# Substitutions in a minibinder against a 4'-phosphopantetheinyl transferase domain protein

The target is a 4'-phosphopantetheinyl transferase N-terminal domain-containing protein from Actinomycetes.

Target sequence: MRGPGTRHASAGGPVSGAPAEAFPSLPATGLGLGVATVSEAGLAPAGPAEAAAAARMPERRRREFLAGRWAARRALRAVGLECGEIPRAGRLPVFPPGRAASISHSAGTAVAVARAPGRDDVPLGCDIELRPLPRRAARLVLRPDEEPLLGGARPWSVTELFSAKEAAWKALYVPDGRRPGSVWDLLARPYGDDLCVAHRADPARAVRVRVRPAGAGVLSLVLGWAGDRPGRAGQCPAEPPSR

Starting minibinder: MDELKEVVELLKMIYPGISKEQVLKKIQNFFRFEKGDDNYQLTDEEKEEALEIYDELGFDEDEE

Computed backbone of the complex, before any changes:
Amino acid sequence: MRGPGTRHASAGGPVSGAPAEAFPSLPATGLGLGVATVSEAGLAPAGPAEAAAAARMPERRRREFLAGRWAARRALRAVGLECGEIPRAGRLPVFPPGRAASISHSAGTAVAVARAPGRDDVPLGCDIELRPLPRRAARLVLRPDEEPLLGGARPWSVTELFSAKEAAWKALYVPDGRRPGSVWDLLARPYGDDLCVAHRADPARAVRVRVRPAGAGVLSLVLGWAGDRPGRAGQCPAEPPSR
Amino acid sequence: MDELKEVVELLKMIYPGISKEQVLKKIQNFFRFEKGDDNYQLTDEEKEEALEIYDELGFDEDEE
Repeated sequence: MRGPGTRHASAGGPVSGAPAEAFPSLPATGLGLGVATVSEAGLAPAGPAEAAAAARMPERRRREFLAGRWAARRALRAVGLECGEIPRAGRLPVFPPGRAASISHSAGTAVAVARAPGRDDVPLGCDIELRPLPRRAARLVLRPDEEPLLGGARPWSVTELFSAKEAAWKALYVPDGRRPGSVWDLLARPYGDDLCVAHRADPARAVRVRVRPAGAGVLSLVLGWAGDRPGRAGQCPAEPPSR
Repeated sequence: MDELKEVVELLKMIYPGISKEQVLKKIQNFFRFEKGDDNYQLTDEEKEEALEIYDELGFDEDEE
């Protein structure tokens, strides 16, 4: 029996809530998602390198750092990999051999994506944006050839496009140590229900990015290389795949 | 410079933890796009004003 003030739970979609629920079919892709928050009980370093790094940070930054590491270990565990502490080199995480994850933070939440063993060919990238961007920010995220994405049958928001480009940037460049460019240097195009993203100077090296609602914002994950060949980069299709 | 202030405000929303040097680079790229001039460089006045706005807005420069 529901009371007068009880809201009916049946109205929400599956991804309007927690980031952990945004990608229910992710295990089929060979990817694992981990989530942690700065407010979690027992948030702590996994070893002396993490403890030393955390000790040099202000409290807010310390909790963000530790939450990121917890998210990364949860993502790895989701694909069957255990991982101890994850030190820093500069601002980048250093993973033990055979382990890799992409980490993103927004508004006290950390997310990470990891890949299953034997999938070193799969690009990793994620981005969470819990503070939506206004439409006027489009001038800082998109070039004019991308403006059609903001309209039509499936209008993308500036927040979605920024997040997808951030996830793609991480997948394309962070693992190789190559200098990151501006999100203006990336081109996004529709790819079924997803986006296909590549550097404008290297269109044959494109990734597929899925964007899902998460809280007040979005969570973006790179699902793999674009194109028909497993484990190989390809160009975005000129038109959506046939039905 | 009303446009400059708006650009820096938007950059704080998008990249709240970038450094002063990074902010100046992104502003310069924005104006290169707006002006259609790949060689445009911020003037000393533009840089000074941008950094005053940067400091006023309180970017979180201590990012990971």

Every structure and binding effect described here is predicted by computer rather than measured in a lab.

## I14->S + F30->M

Q: What does I14->S + F30->M, one substitution in each of the binder's first two helices, do?

A: The mutant is a far poorer predicted binder, and the starting sequence remains the working design. I14 rests against the target's L133, A137, L140 and F162, and F30 against its R139, L140 and W184. The mutant has no reliable bound structure. A small polar serine seems ill suited to such greasy surroundings, but either substitution could be responsible.

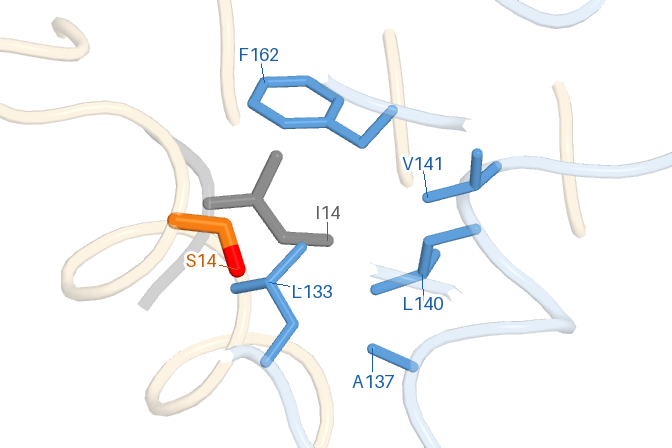
I14->S overlaid on the earlier pose near target L133, L140 and F162, with the old side chain gray, the new one orange and target residues blue. Dashes in these pictures mark polar contacts in a single prediction; some don't hold up in repeat predictions, and the text doesn't count them.

## I14->Q

Q: How does I14->Q fare on its own?

A: It is predicted to be very harmful and is dropped. Again the binder cannot be placed with confidence. Glutamine is longer than serine, but it would bring a polar amide to the target's L133, L140 and F162, which suggests that this position needs a hydrophobic side chain.

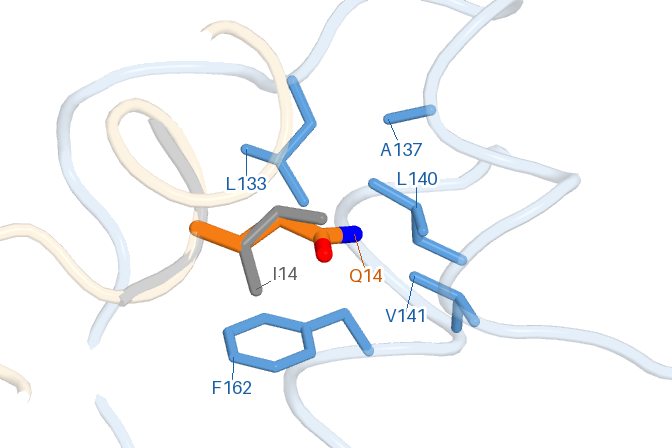
I14->Q overlaid on the earlier pose, beside target L133, L140 and F162.

## M13->F + F30->I

Q: What about M13->F + F30->I?

A: The pair is predicted to be neutral and is not kept. M13 touches the target's P134, while F13 also reaches P132 and L133 and makes a backbone hydrogen bond to R131. The smaller I30 holds on to target L140 but loses R139 and W184. Binder E64 also gains a salt bridge to target R88. Gains and losses may cancel.

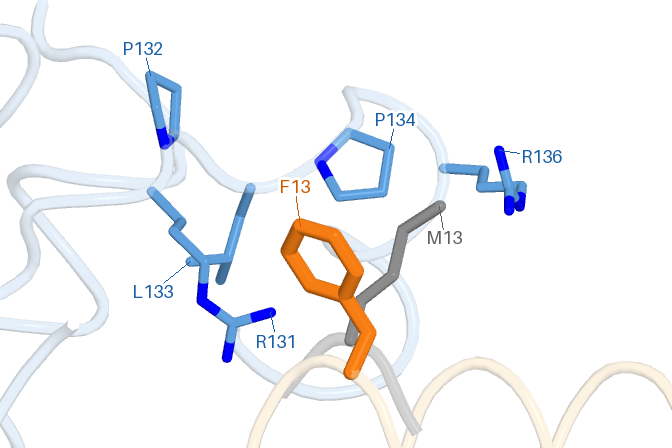
M13->F with target residues R131 through P134.

## F33->L

Q: What follows from F33->L in the second helix?

A: Predicted binding is stronger, and this mutant becomes the working design. F33 lies against the target's R143, P144 and W184, whereas leucine keeps only W184. In the first helix, L10 gains target P134, I14 gains V141, and M13 trades P134 for L133. The smaller side chain may let that helix settle more snugly.

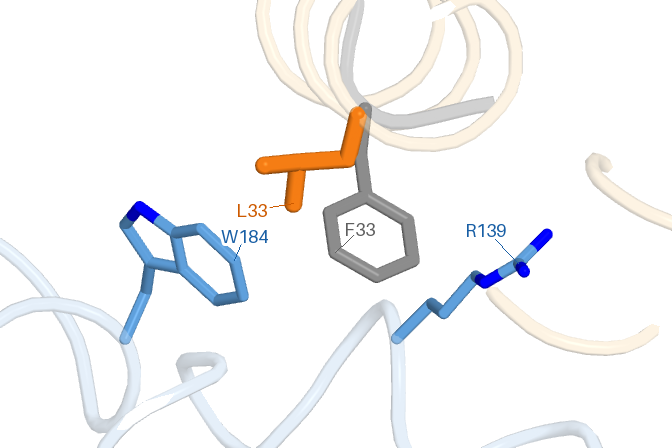
F33->L near target R139 and W184, with the old binder overlaid on the new pose.

## K26->Y

Q: Does K26->Y, also in the second helix, help or hurt?

A: It is expected to hurt, so lysine stays. K26 hydrogen-bonds to the target's S182, while tyrosine leans on S182 and bonds to the backbone of G181. The binder shifts, bringing M13 onto target P134 and Y15 onto F162. However, its E6 stops packing against R136, I14 leaves V141, and Y15 loses a hydrogen bond to the L140 backbone. Those losses probably outweigh the gains.

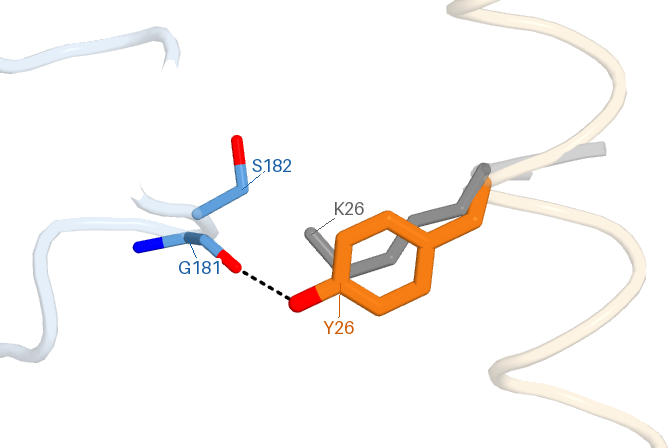
K26->Y next to target G181 and S182.

## L10->Y

Q: What is the effect of L10->Y in the first helix?

A: It is predicted to be harmless but no better, and leucine stays. Tyrosine keeps leucine's contacts with the target's P134, R136, A137 and L140 and adds L133. Binder F30 and E34 pick up target R136 and L33 picks up R139, while E6 stops packing against R136. There seems to be room for a ring, but little reward.

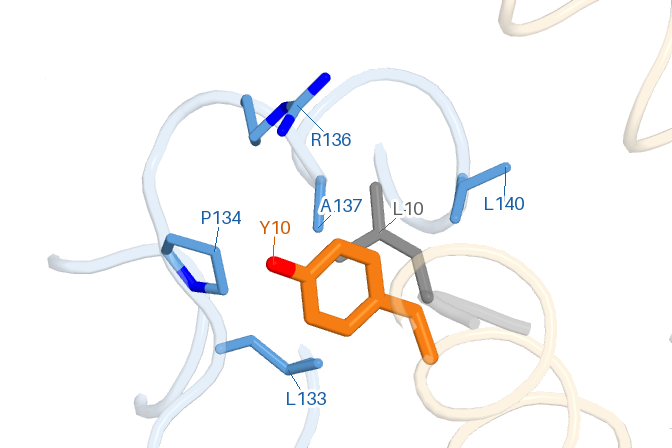
L10->Y among target L133, P134, R136, A137 and L140.

## E6->V

Q: How does the binder respond to E6->V in the first helix?

A: Predicted binding is much weaker, and the mutant is set aside. E6 lies along the target's R136 and forms a salt bridge with it. Valine is short and uncharged, and the mutant has no dependable binding mode. The charge pair probably helps anchor this helix.

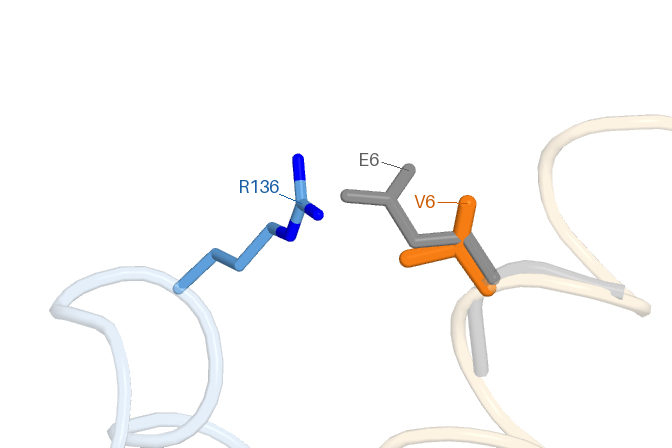
E6->V beside target R136.

## E63->A

Q: What happens with E63->A in the binder's tail?

A: This mutant is a poorer predicted binder and is not kept. E63 rests against the target's R91, while alanine only grazes R61 and R91. Binder M13 gains target P134, but I14 loses V141, and Y15 loses both V183 and its hydrogen bond to the L140 backbone. An acid plausibly suits the arginines near the tail, though that does not explain the distant changes.

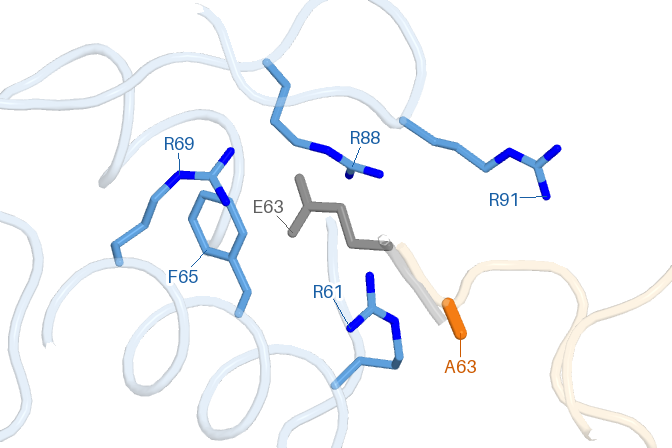
E63->A with target R61, R88 and R91.

## E6->I

Q: How does E6->I compare with the working design?

A: It is predicted to be strongly deleterious, so glutamate stays. As with valine, no trustworthy complex emerges. Extra hydrophobic bulk apparently cannot replace the salt bridge to target R136. Both replacements also branch close to the backbone, which helices tend to disfavor.

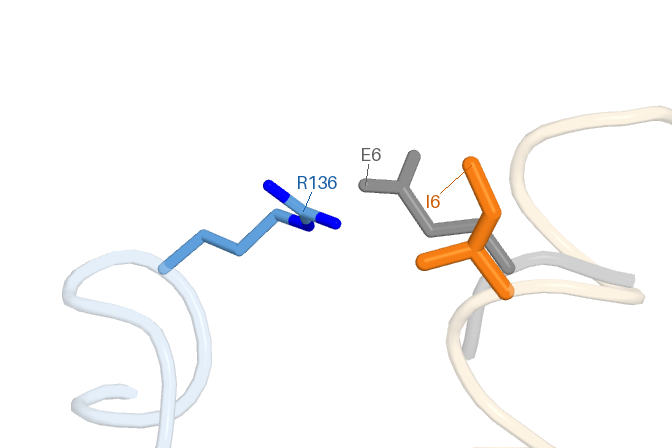
E6->I overlaid on the earlier pose, beside target R136.

## I14->M

Q: What does I14->M do?

A: It is predicted to be beneficial and joins F33->L in the working design. Methionine keeps the target's L133, L140 and F162 but lets go of V141, and the binder repositions. Its E3 and E6 gain salt bridges to target R139, and M13 regains P134. Meanwhile E6 stops packing against R136, and Y15 loses V183 and its bond to the L140 backbone. A flexible side chain that is still hydrophobic may permit a better overall fit.

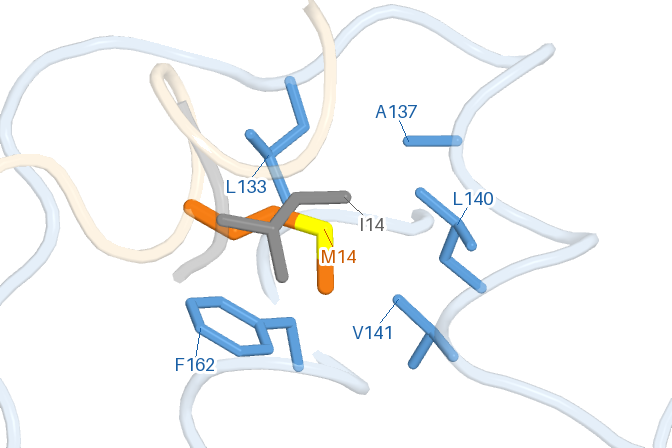
I14->M among target L133, L140, V141 and F162.

## E64->D

Q: Does E64->D, at the binder's C-terminus, make a difference?

A: It is predicted to be neutral and is not adopted. E64 forms a salt bridge with the target's R88, while the shorter aspartate just brushes R91. That bridge seems to contribute little.

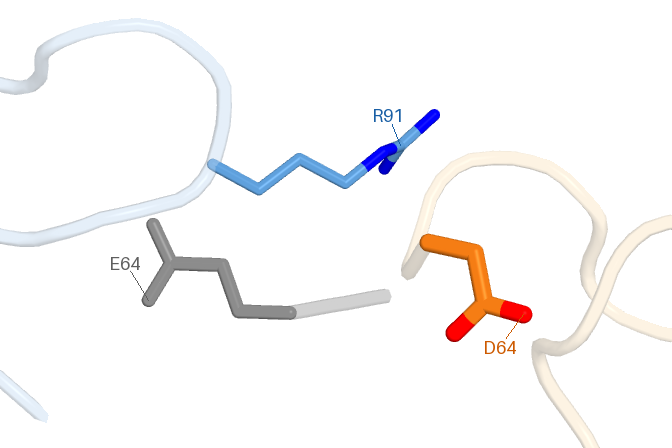
E64->D near target R91, with the old binder overlaid on the new pose.

## E64->R

Q: What about reversing the charge with E64->R?

A: Predicted binding is about the same, and glutamate stays. Arginine gives up the salt bridge to target R88 and only skims R91. A chain end can probably move aside, which would explain why a positive charge is tolerated near the target's arginines.

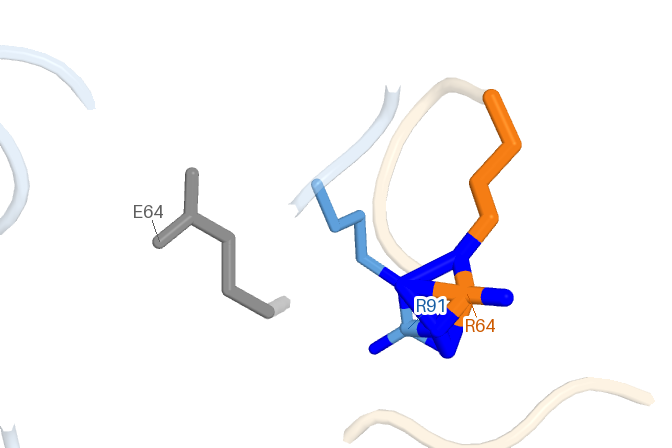
E64->R near target R91, with the old binder overlaid on the new pose.

## K26->H + E64->M

Q: How does K26->H + E64->M fare?

A: The pair is expected neither to help nor to hurt, and is left out. In the current pose K26 makes only glancing contact with the target's G181 and W184, and histidine does the same. M64 swaps the salt bridge to target R88 for packing against R91, apparently an even trade.

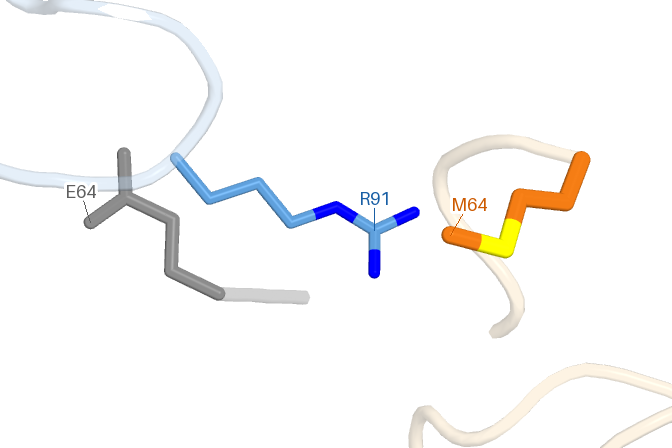
E64->M near target R91, with the old binder overlaid on the new pose.

## E3->D + E34->G

Q: What comes of E3->D + E34->G, in the first and second helices?

A: The mutant is predicted to bind about as well, and the working design stands. E3 has a salt bridge to the target's R139, which E34 lightly touches. Neither replacement keeps a lasting contact with the target, so these interactions look dispensable.

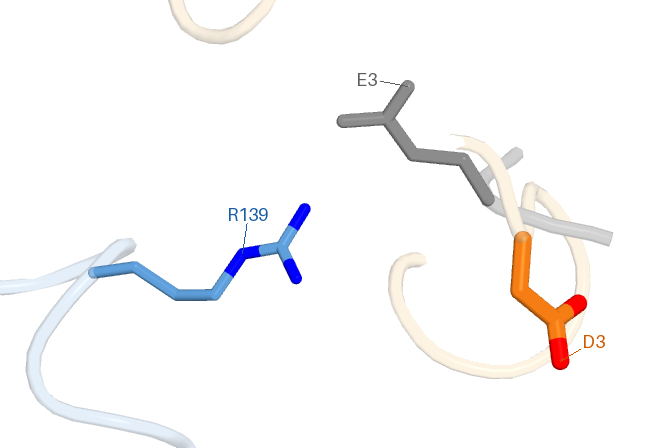
E3->D beside target R139.

## F30->V + L33->Q

Q: What does F30->V + L33->Q do in the second helix?

A: It is predicted to be harmless, with no gain, and is not kept. F30 covers the target's R139, L140 and W184, whereas valine scarcely reaches the first two. L33 here touches target R143 and W184, and glutamine keeps only W184. Binder N29 loses W184 too. The contacts do not explain why so much lost packing costs so little.

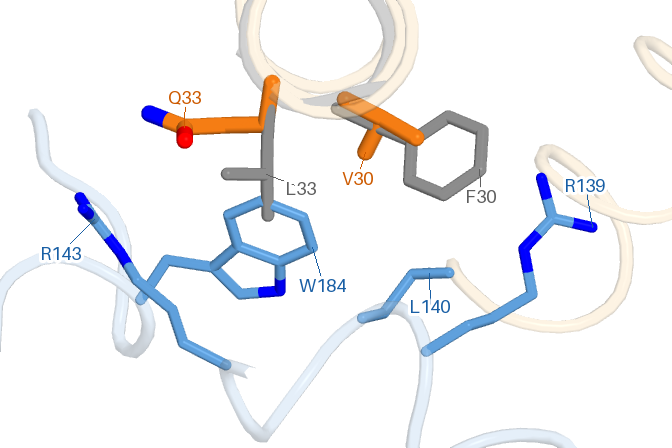
F30->V + L33->Q with target R139, L140, R143 and W184.

## K26->Y + N29->Q

Q: What happens when the working design receives K26->Y + N29->Q?

A: The mutant is a better predicted binder, and both substitutions are carried forward. Where K26 only grazes the target, Y26 packs against its L140, S182 and W184 and hydrogen-bonds to the L140 backbone. Q29 touches target W184 as N29 does, and binder Y15 gains target E166.

Tyrosine's ring and hydroxyl both appear useful here. Yet K26->Y alone is predicted to hurt in the earlier design with I14. The difference could come from M14, Q29 or both, so neither new substitution can take sole credit.

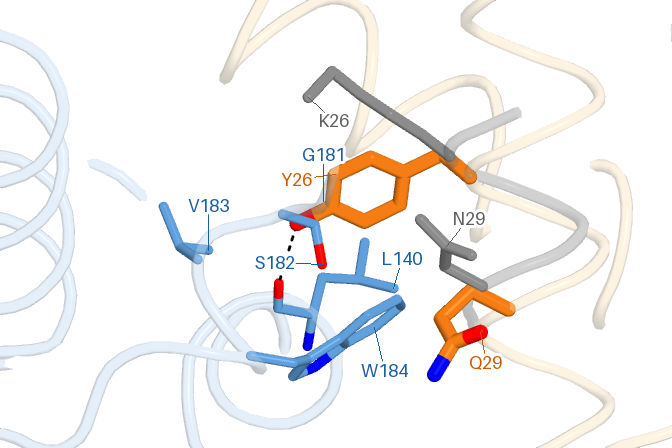
K26->Y + N29->Q with target L140, S182 and W184.

## M14->W

Q: What is the effect of M14->W?

A: Predicted binding is far weaker, so methionine stays. M14 nestles against the target's L133, L140 and F162, while the tryptophan mutant finds no convincing placement. Its rigid double ring is probably too large, suggesting that size matters here as well as hydrophobicity.

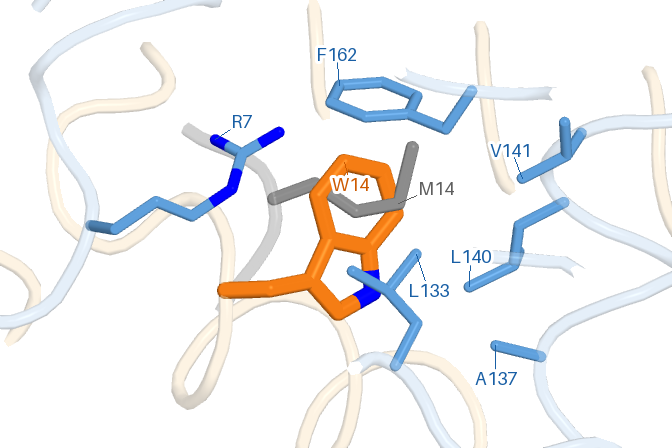
M14->W with target L133, L140, V141 and F162.

## E64->D

Q: How does E64->D behave in the current working design?

A: It is again predicted to be neutral and is not adopted. E64 now only brushes the target's R91, and aspartate brushes R91 and H105. Neither seems to supply much grip.

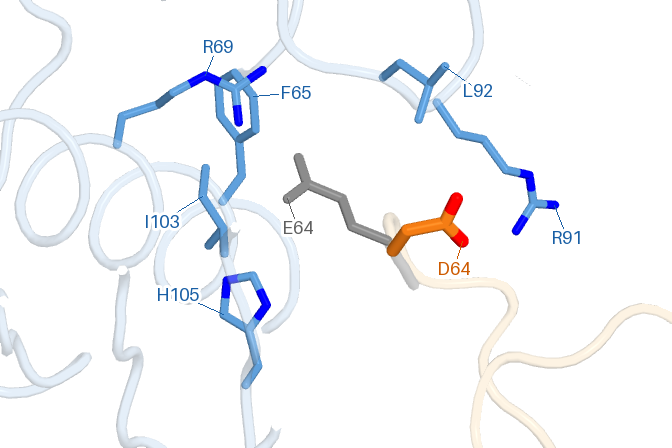
E64->D near target R91 and H105.

## What this target wants from a binder

The best design carries I14->M + K26->Y + N29->Q + F33->L and is a far better predicted binder than the start.

Final minibinder: MDELKEVVELLKMMYPGISKEQVLKYIQQFFRLEKGDDNYQLTDEEKEEALEIYDELGFDEDEE

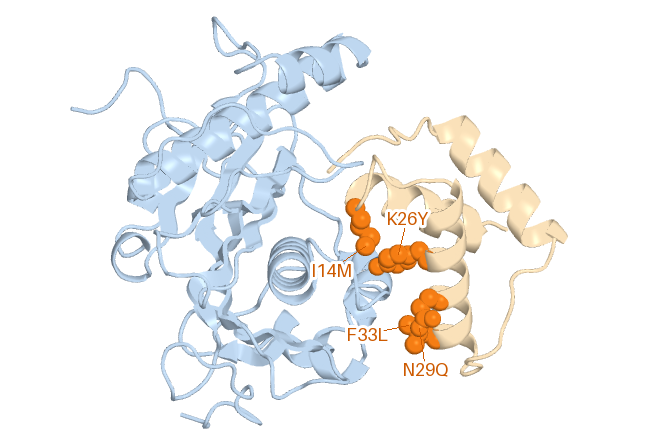
The final complex, with the target pale blue, the binder pale orange and side chains that differ from the start as orange spheres.

The predictions favor a hydrophobic face built around the target's L140, which binder V7, L10, L11, M14, Y26 and F30 all touch. Position 14, which also meets target L133 and F162, does best with a medium-sized, flexible, nonpolar side chain. Methionine beats isoleucine, while polar residues and tryptophan are best avoided. Beside it, binder Y15 packs against target F162 and hydrogen-bonds to E166.

Along the target's W184, the predictions favor leucine over phenylalanine at binder position 33. They favor tyrosine at 26 in the company of M14 and Q29, where it can reach the L140 backbone. Position 30 tolerates smaller hydrophobic residues in the pairs tried.

Among the charges, the predictions favor keeping binder E6 paired with target R136 and avoiding branched hydrophobic replacements. They also favor an acidic tail, with E63 preferred to alanine and with D60 and D62 bridging to target R60 and R61. Binder E3 and E34 pair with target R139 but appear optional, and position 64 accepts acidic, basic or nonpolar side chains with little predicted effect.